# A nanobody against a DUF3558 domain-containing protein

The target is a DUF3558 domain-containing protein from Amycolatopsis.

Target sequence: MDPCSLLDPADRSTAGLNVLGVAKEINGARACDWTVPATFGVTITVDERNGLADLEVARKTATKTKVGGRDALKVADKKAADGTCAVLLGMGEKASVQIDVSNTNFTDTPLACERAVTVAGLAEPKLP

Starting nanobody, numbered sequentially rather than by an antibody scheme: EVQLVESGGGLVQAGGSLRLSCVASGISIINQPMAWYRQPPGNERDWVATIIPDKPTYADSVKGRFTVSRDNAKNTLYLQMNSLEPEDTATYYCWDMVYDIWGQGTLVTVSS

All structures and binding effects described here are computed, and none is measured.

## CDR2 and the target's helices

The binder's T57, in CDR2, only grazes target P125. Is the mutant with T to F at position 57 a poorer binder than the starting design?

Prediction: No, it is a better binder, and it becomes the template for further substitutions. F57 packs against target L122 and P125, although binder D100 loses its salt bridge to target K74. The ring probably covers a nonpolar patch that threonine scarcely reaches.

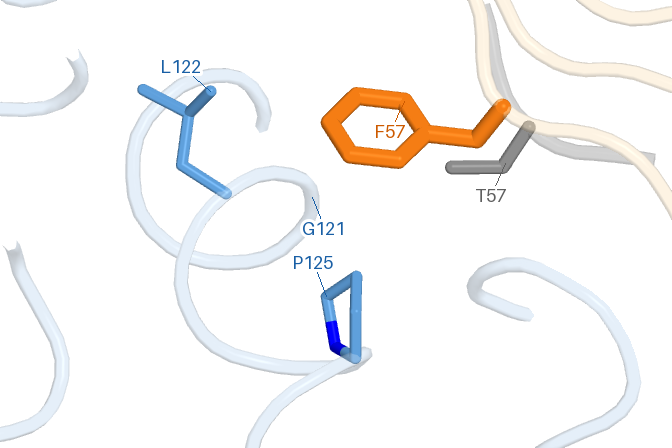
T to F at position 57 beside target G121, L122 and P125, with the old side chain gray, the new one orange and the target blue. In every panel, a dashed line is a polar contact in that particular model; the text follows the consensus of the predictions, so the two can differ.

The template's F57 rests on target L122 and P125. Does F to I at position 57 compromise recognition of the target?

Prediction: No, recognition is about the same, and the template keeps F57. Isoleucine holds P125 but not L122, while binder M97 loses its backbone hydrogen bond to target K74 and binder V98 leaves target C113. The contacts do not explain why these losses cost so little.

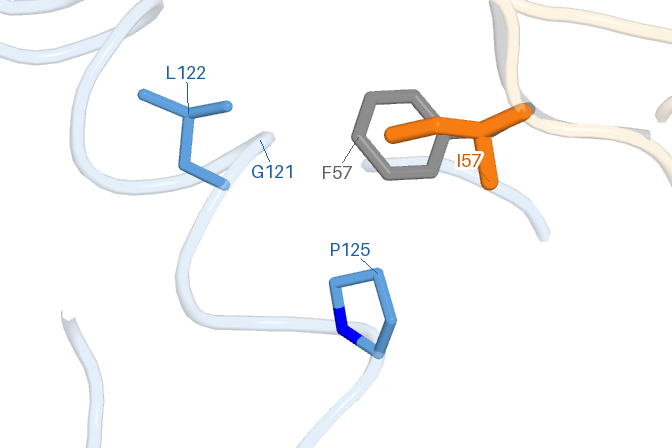
F to I at position 57, with target G121, L122 and P125.

Binder I52, also in CDR2, nestles against T118, G121 and L122 on a target helix. How does I to K at position 52 alter the interaction?

Prediction: The interaction is greatly diminished, and I52 stays. No reliable bound structure emerges. A long, charged side chain is probably ill suited to this largely nonpolar surface.

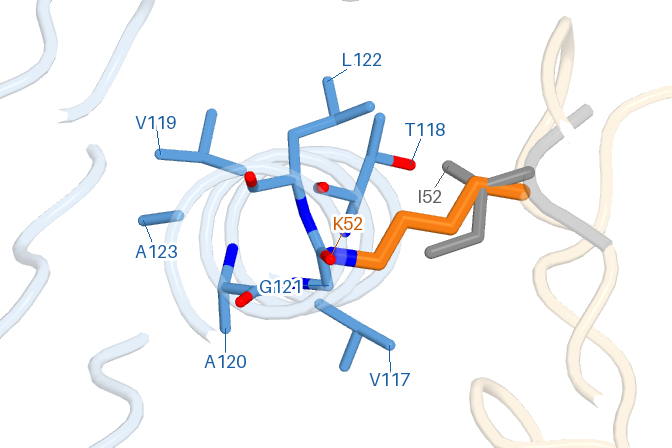
I to K at position 52, overlaid on the template's pose near target T118, G121 and L122.

Binder K55 in CDR2 forms a salt bridge with target D11. Will the target be bound less tightly after K to R at position 55?

Prediction: No, more tightly, and this mutant becomes the template. R55 keeps the salt bridge, and binder V98 gains contact with target V117. Arginine's broad charged group may pair better with the carboxylate, though the contacts alone do not establish this.

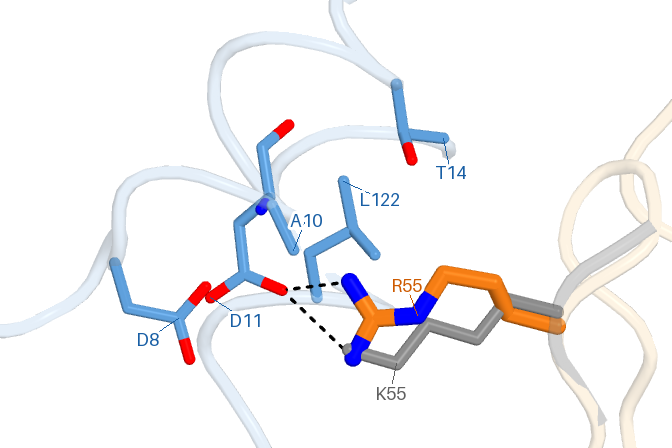
K to R at position 55, with target A10, D11 and T14.

## CDR3 and the target's strands

Binder M97 in CDR3 lies against target V117, and its backbone hydrogen-bonds to target K74. Is the mutant with M to Y at position 97 a poorer binder than the template?

Prediction: Yes, a poorer binder, so M97 remains. Y97 keeps both contacts, touches target T65 and hydrogen-bonds to the backbone of target K66. Elsewhere contacts rearrange: among the losses, binder Y37 gives up its hydrogen bond to the target's G68 backbone, and binder I52 leaves target L122. The rigid ring may gain its contacts by shifting the rest of the binder.

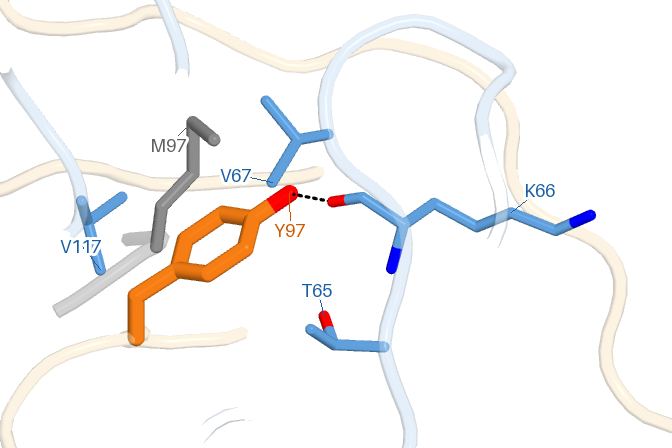
M to Y at position 97, with target T65, K66, V67 and V117.

## CDR2 at position 52

The template's I52 packs against target T118, G121 and L122. Does I to Q at position 52 compromise recognition?

Prediction: Yes, recognition is severely compromised, and the substitution is dropped. The mutant cannot be placed on the target with confidence. Glutamine is neutral, which suggests that polarity or shape can spoil this site even without a charge.

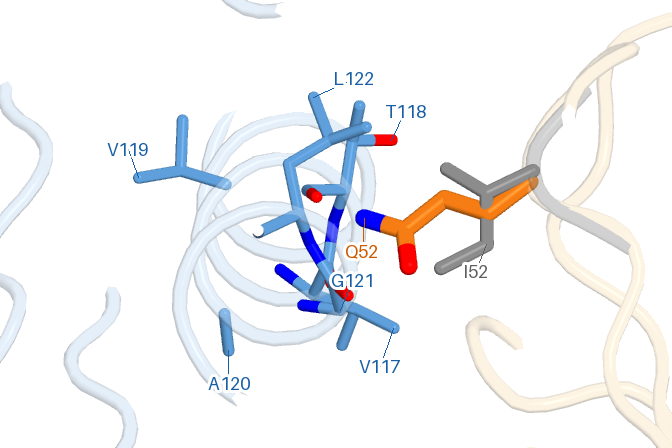
I to Q at position 52, overlaid on the template's pose near target T118, G121 and L122.

Aspartate is shorter than the isoleucine covering those same target residues. How does I to D at position 52 alter the interaction?

Prediction: The interaction is greatly diminished, so the template is unchanged. Again the bound arrangement is uncertain. Burying a carboxylate here would probably strip away its water without supplying a positive partner.

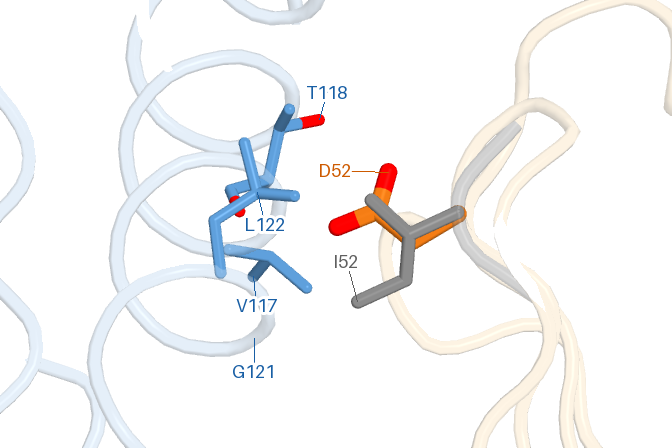
I to D at position 52, overlaid on the template's pose near target V117, T118, G121 and L122.

Asparagine offers a small, neutral amide where I52 meets target T118, G121 and L122. Will the target be bound less tightly after I to N at position 52?

Prediction: Yes, far less tightly, and I52 is retained. N52 touches T118 and hydrogen-bonds to its backbone, but loses G121 and L122. The hydrogen bond apparently cannot replace isoleucine's nonpolar packing.

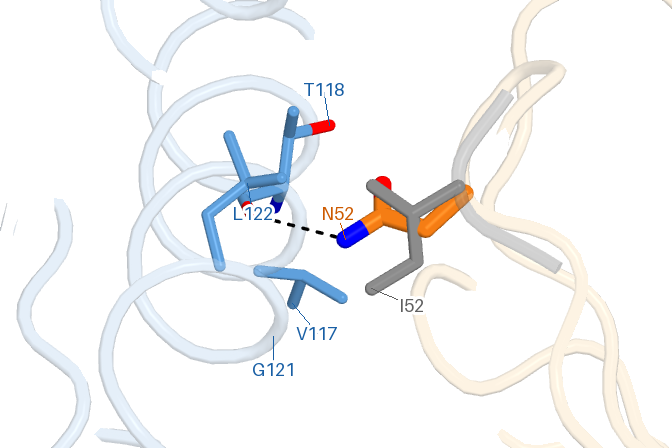
I to N at position 52, with target V117, T118, G121 and L122.

## CDR3 and CDR1 around target E114

Binder V98 in CDR3 sits against target C113, E114 and V117, with a backbone hydrogen bond to target K74. Is the mutant with V to D at position 98 a poorer binder than the template?

Prediction: Yes, a much poorer binder, and V98 stays. Modelling finds no dependable placement. Despite the nearby K74, aspartate probably suffers from losing nonpolar contact and bringing negative charge close to E114.

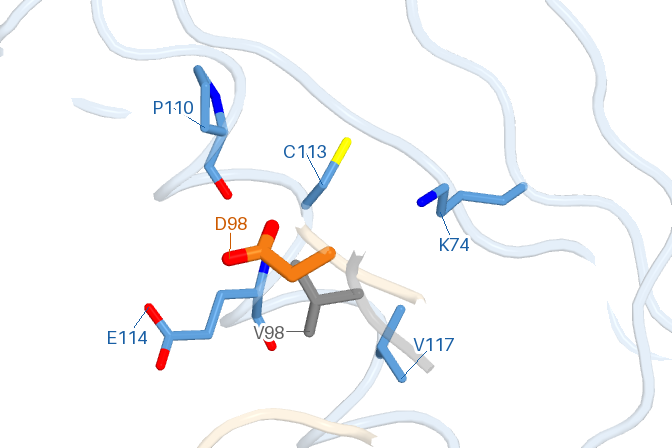
V to D at position 98, with target K74, C113, E114 and V117.

Binder Q32 in CDR1 just brushes target E114. Does Q to E at position 32 compromise recognition?

Prediction: No, recognition is essentially unaffected, and the template keeps Q32. E32 lies near the like-charged E114, while binder R55 gains contact with target T14. At such a peripheral position, water may soften the repulsion.

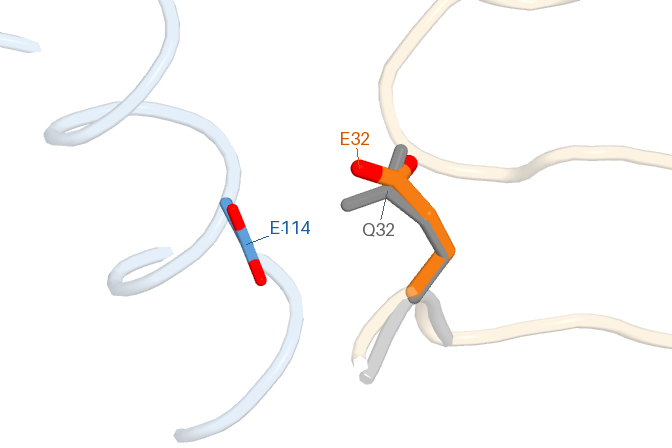
Q to E at position 32, with target E114.

## CDR2 between target A10 and P125

In the template, binder P53 makes only glancing contact with target T14. How does P to Q at position 53 alter the interaction?

Prediction: The interaction is enhanced, and this mutant becomes the template, carrying F57, R55 and Q53. Glutamine packs against T14, probably because its longer side chain spans a gap that proline leaves.

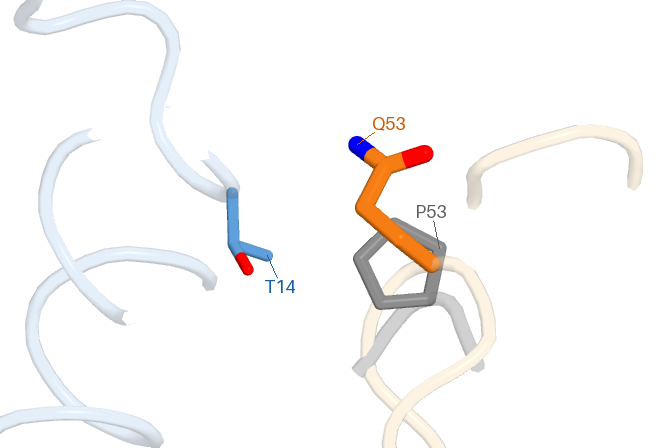
P to Q at position 53, with target T14.

Binder Q53 now rests on target T14. Will the target be bound less tightly after Q to A at position 53?

Prediction: Yes, less tightly, so Q53 is kept. Alanine hardly reaches T14. This suggests that glutamine's advantage comes from its side chain, beyond any backbone freedom gained by removing proline.

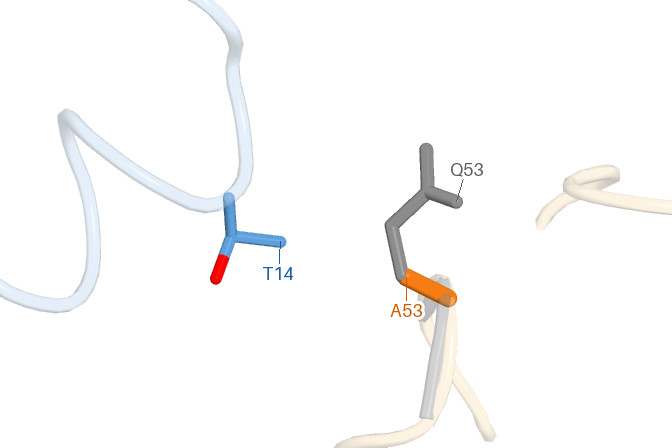
Q to A at position 53, with target T14.

Binder F57 still covers target L122 and P125. Is the mutant with F to Q at position 57 a poorer binder than the template?

Prediction: Yes, a poorer binder, and F57 remains. Q57 trades that packing for a hydrogen bond to the backbone of target G121, and binder Q53 gains one to the backbone of target T14. These polar contacts seem not to repay the lost nonpolar cover.

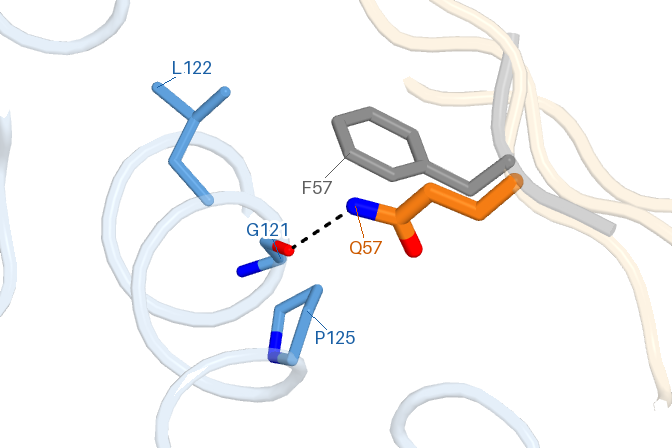
F to Q at position 57, with target G121, L122 and P125.

With R55 and Q53 now in the template, does F to I at position 57, over target L122 and P125, compromise recognition?

Prediction: Yes, recognition is compromised this time, and F57 stays. Isoleucine again holds only P125. Binder I52 loses target G121, although binder Q53 hydrogen-bonds to the target's T14 backbone. The same substitution was neutral earlier, so its cost appears to depend on the surrounding residues.

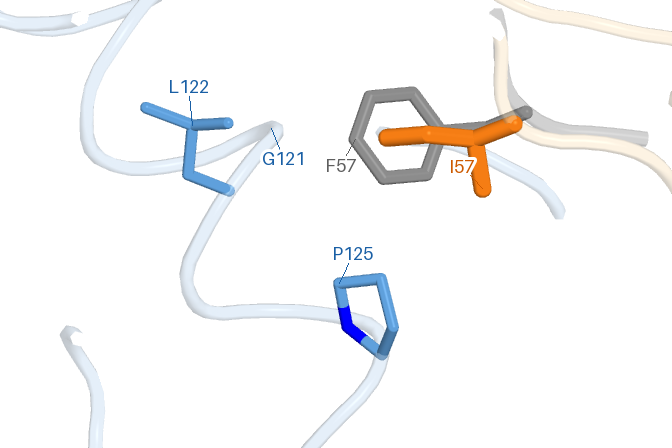
F to I at position 57 in the later template, with target G121, L122 and P125.

In this template, binder R55 forms a salt bridge with target D11 and hydrogen-bonds to target T14 and the backbone of target A10. How does R to K at position 55 alter the interaction?

Prediction: The interaction is diminished, and R55 is retained. Lysine keeps only the salt bridge, though binder M97 regains its backbone hydrogen bond to target K74. Arginine's branched tip can probably serve several partners at once in a way that lysine's amine cannot.

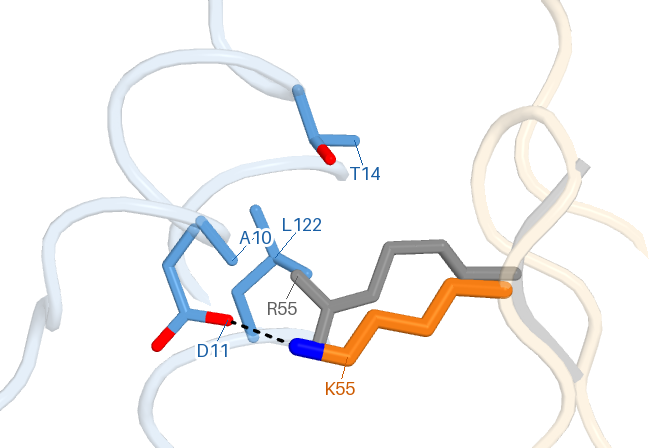
R to K at position 55, with target A10, D11 and T14.

Histidine is shorter than the arginine linking target A10, D11 and T14, and is usually uncharged. Will the target be bound less tightly after R to H at position 55?

Prediction: Yes, far less tightly, so R55 stays. H55 packs against T14 and hydrogen-bonds to it, but loses A10 and D11. Hydrogen bonds gained by binder Q53 and M97 do not compensate. Since lysine keeps the salt bridge and costs less, that charge pair probably matters greatly.

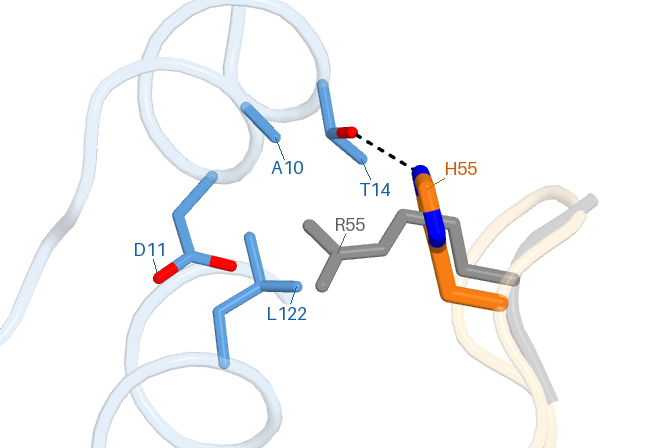
R to H at position 55, with target A10, D11 and T14.

## CDR3 and CDR2 along the helix from C113 to P125

Binder V98 now touches target E114 and V117, and its backbone hydrogen-bonds to target K74. Is the mutant with V to I at position 98 a poorer binder than the template?

Prediction: Yes, a much poorer binder, and V98 is kept. I98 preserves the packing but loses the hydrogen bond. Binder P33 and I52 leave target T118, and binder M97 leaves target V67, despite gains by Q53 and R55. Even an extra methylene may be enough to push the binder out of its close fit.

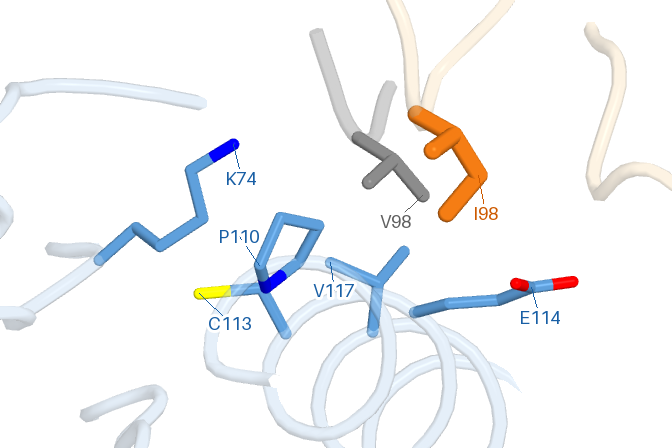
V to I at position 98, with target K74, C113, E114 and V117.

Tyrosine adds a hydroxyl to the ring that binder F57 lays on target L122 and P125. Does F to Y at position 57 compromise recognition?

Prediction: Yes, recognition is compromised, and F57 remains. Y57 keeps P125 but loses L122, while binder Q53 and R55 gain contacts with target T14 and A10, respectively. The hydroxyl may prevent the ring from settling onto the nonpolar patch.

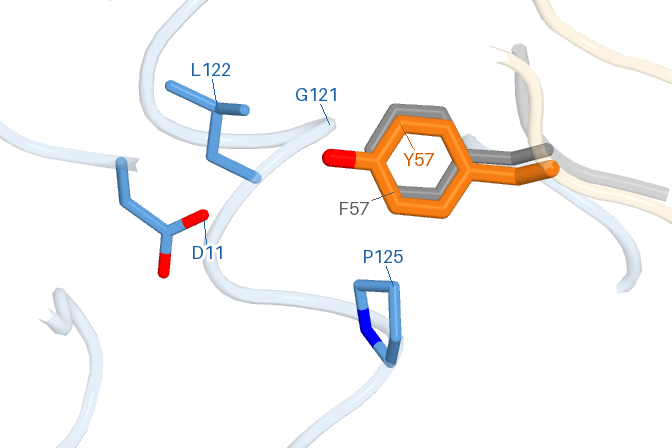
F to Y at position 57, with target D11, G121, L122 and P125.

## What the target wants from a binder

The best design combines P to Q at position 53, K to R at position 55 and T to F at position 57. It is predicted to bind far better than the starting nanobody, and its interface is modelled with confidence.

Final sequence: EVQLVESGGGLVQAGGSLRLSCVASGISIINQPMAWYRQPPGNERDWVATIIQDRPFYADSVKGRFTVSRDNAKNTLYLQMNSLEPEDTATYYCWDMVYDIWGQGTLVTVSS

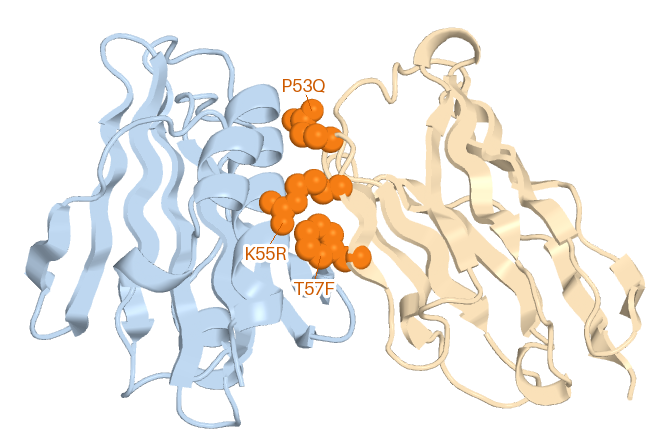
The final complex, with the target pale blue, the binder pale orange and the side chains that differ from the start as orange spheres.

In CDR2, the predictions favor nonpolar isoleucine at position 52 against target T118, G121 and L122, and phenylalanine at 57 over L122 and P125. They favor arginine at 55 for target D11, A10 and T14, and glutamine's reach at 53 for T14. In CDR3, they favor flexible methionine at 97 against target V67 and V117, and compact valine at 98, whose backbone bonds to target K74.

Binder P33 on target V117 and T118, Y37 and W47 on target G68, and W95 on target K66 complete the modelled interface, but their preferences are untested.

The predictions argue against polar or charged side chains at position 52, short ones at 53, losing the positive charge at 55, polar groups at 57, tyrosine at 97, and added bulk or negative charge at 98. A new hydrogen bond is not expected to help here when it comes at the expense of close nonpolar packing.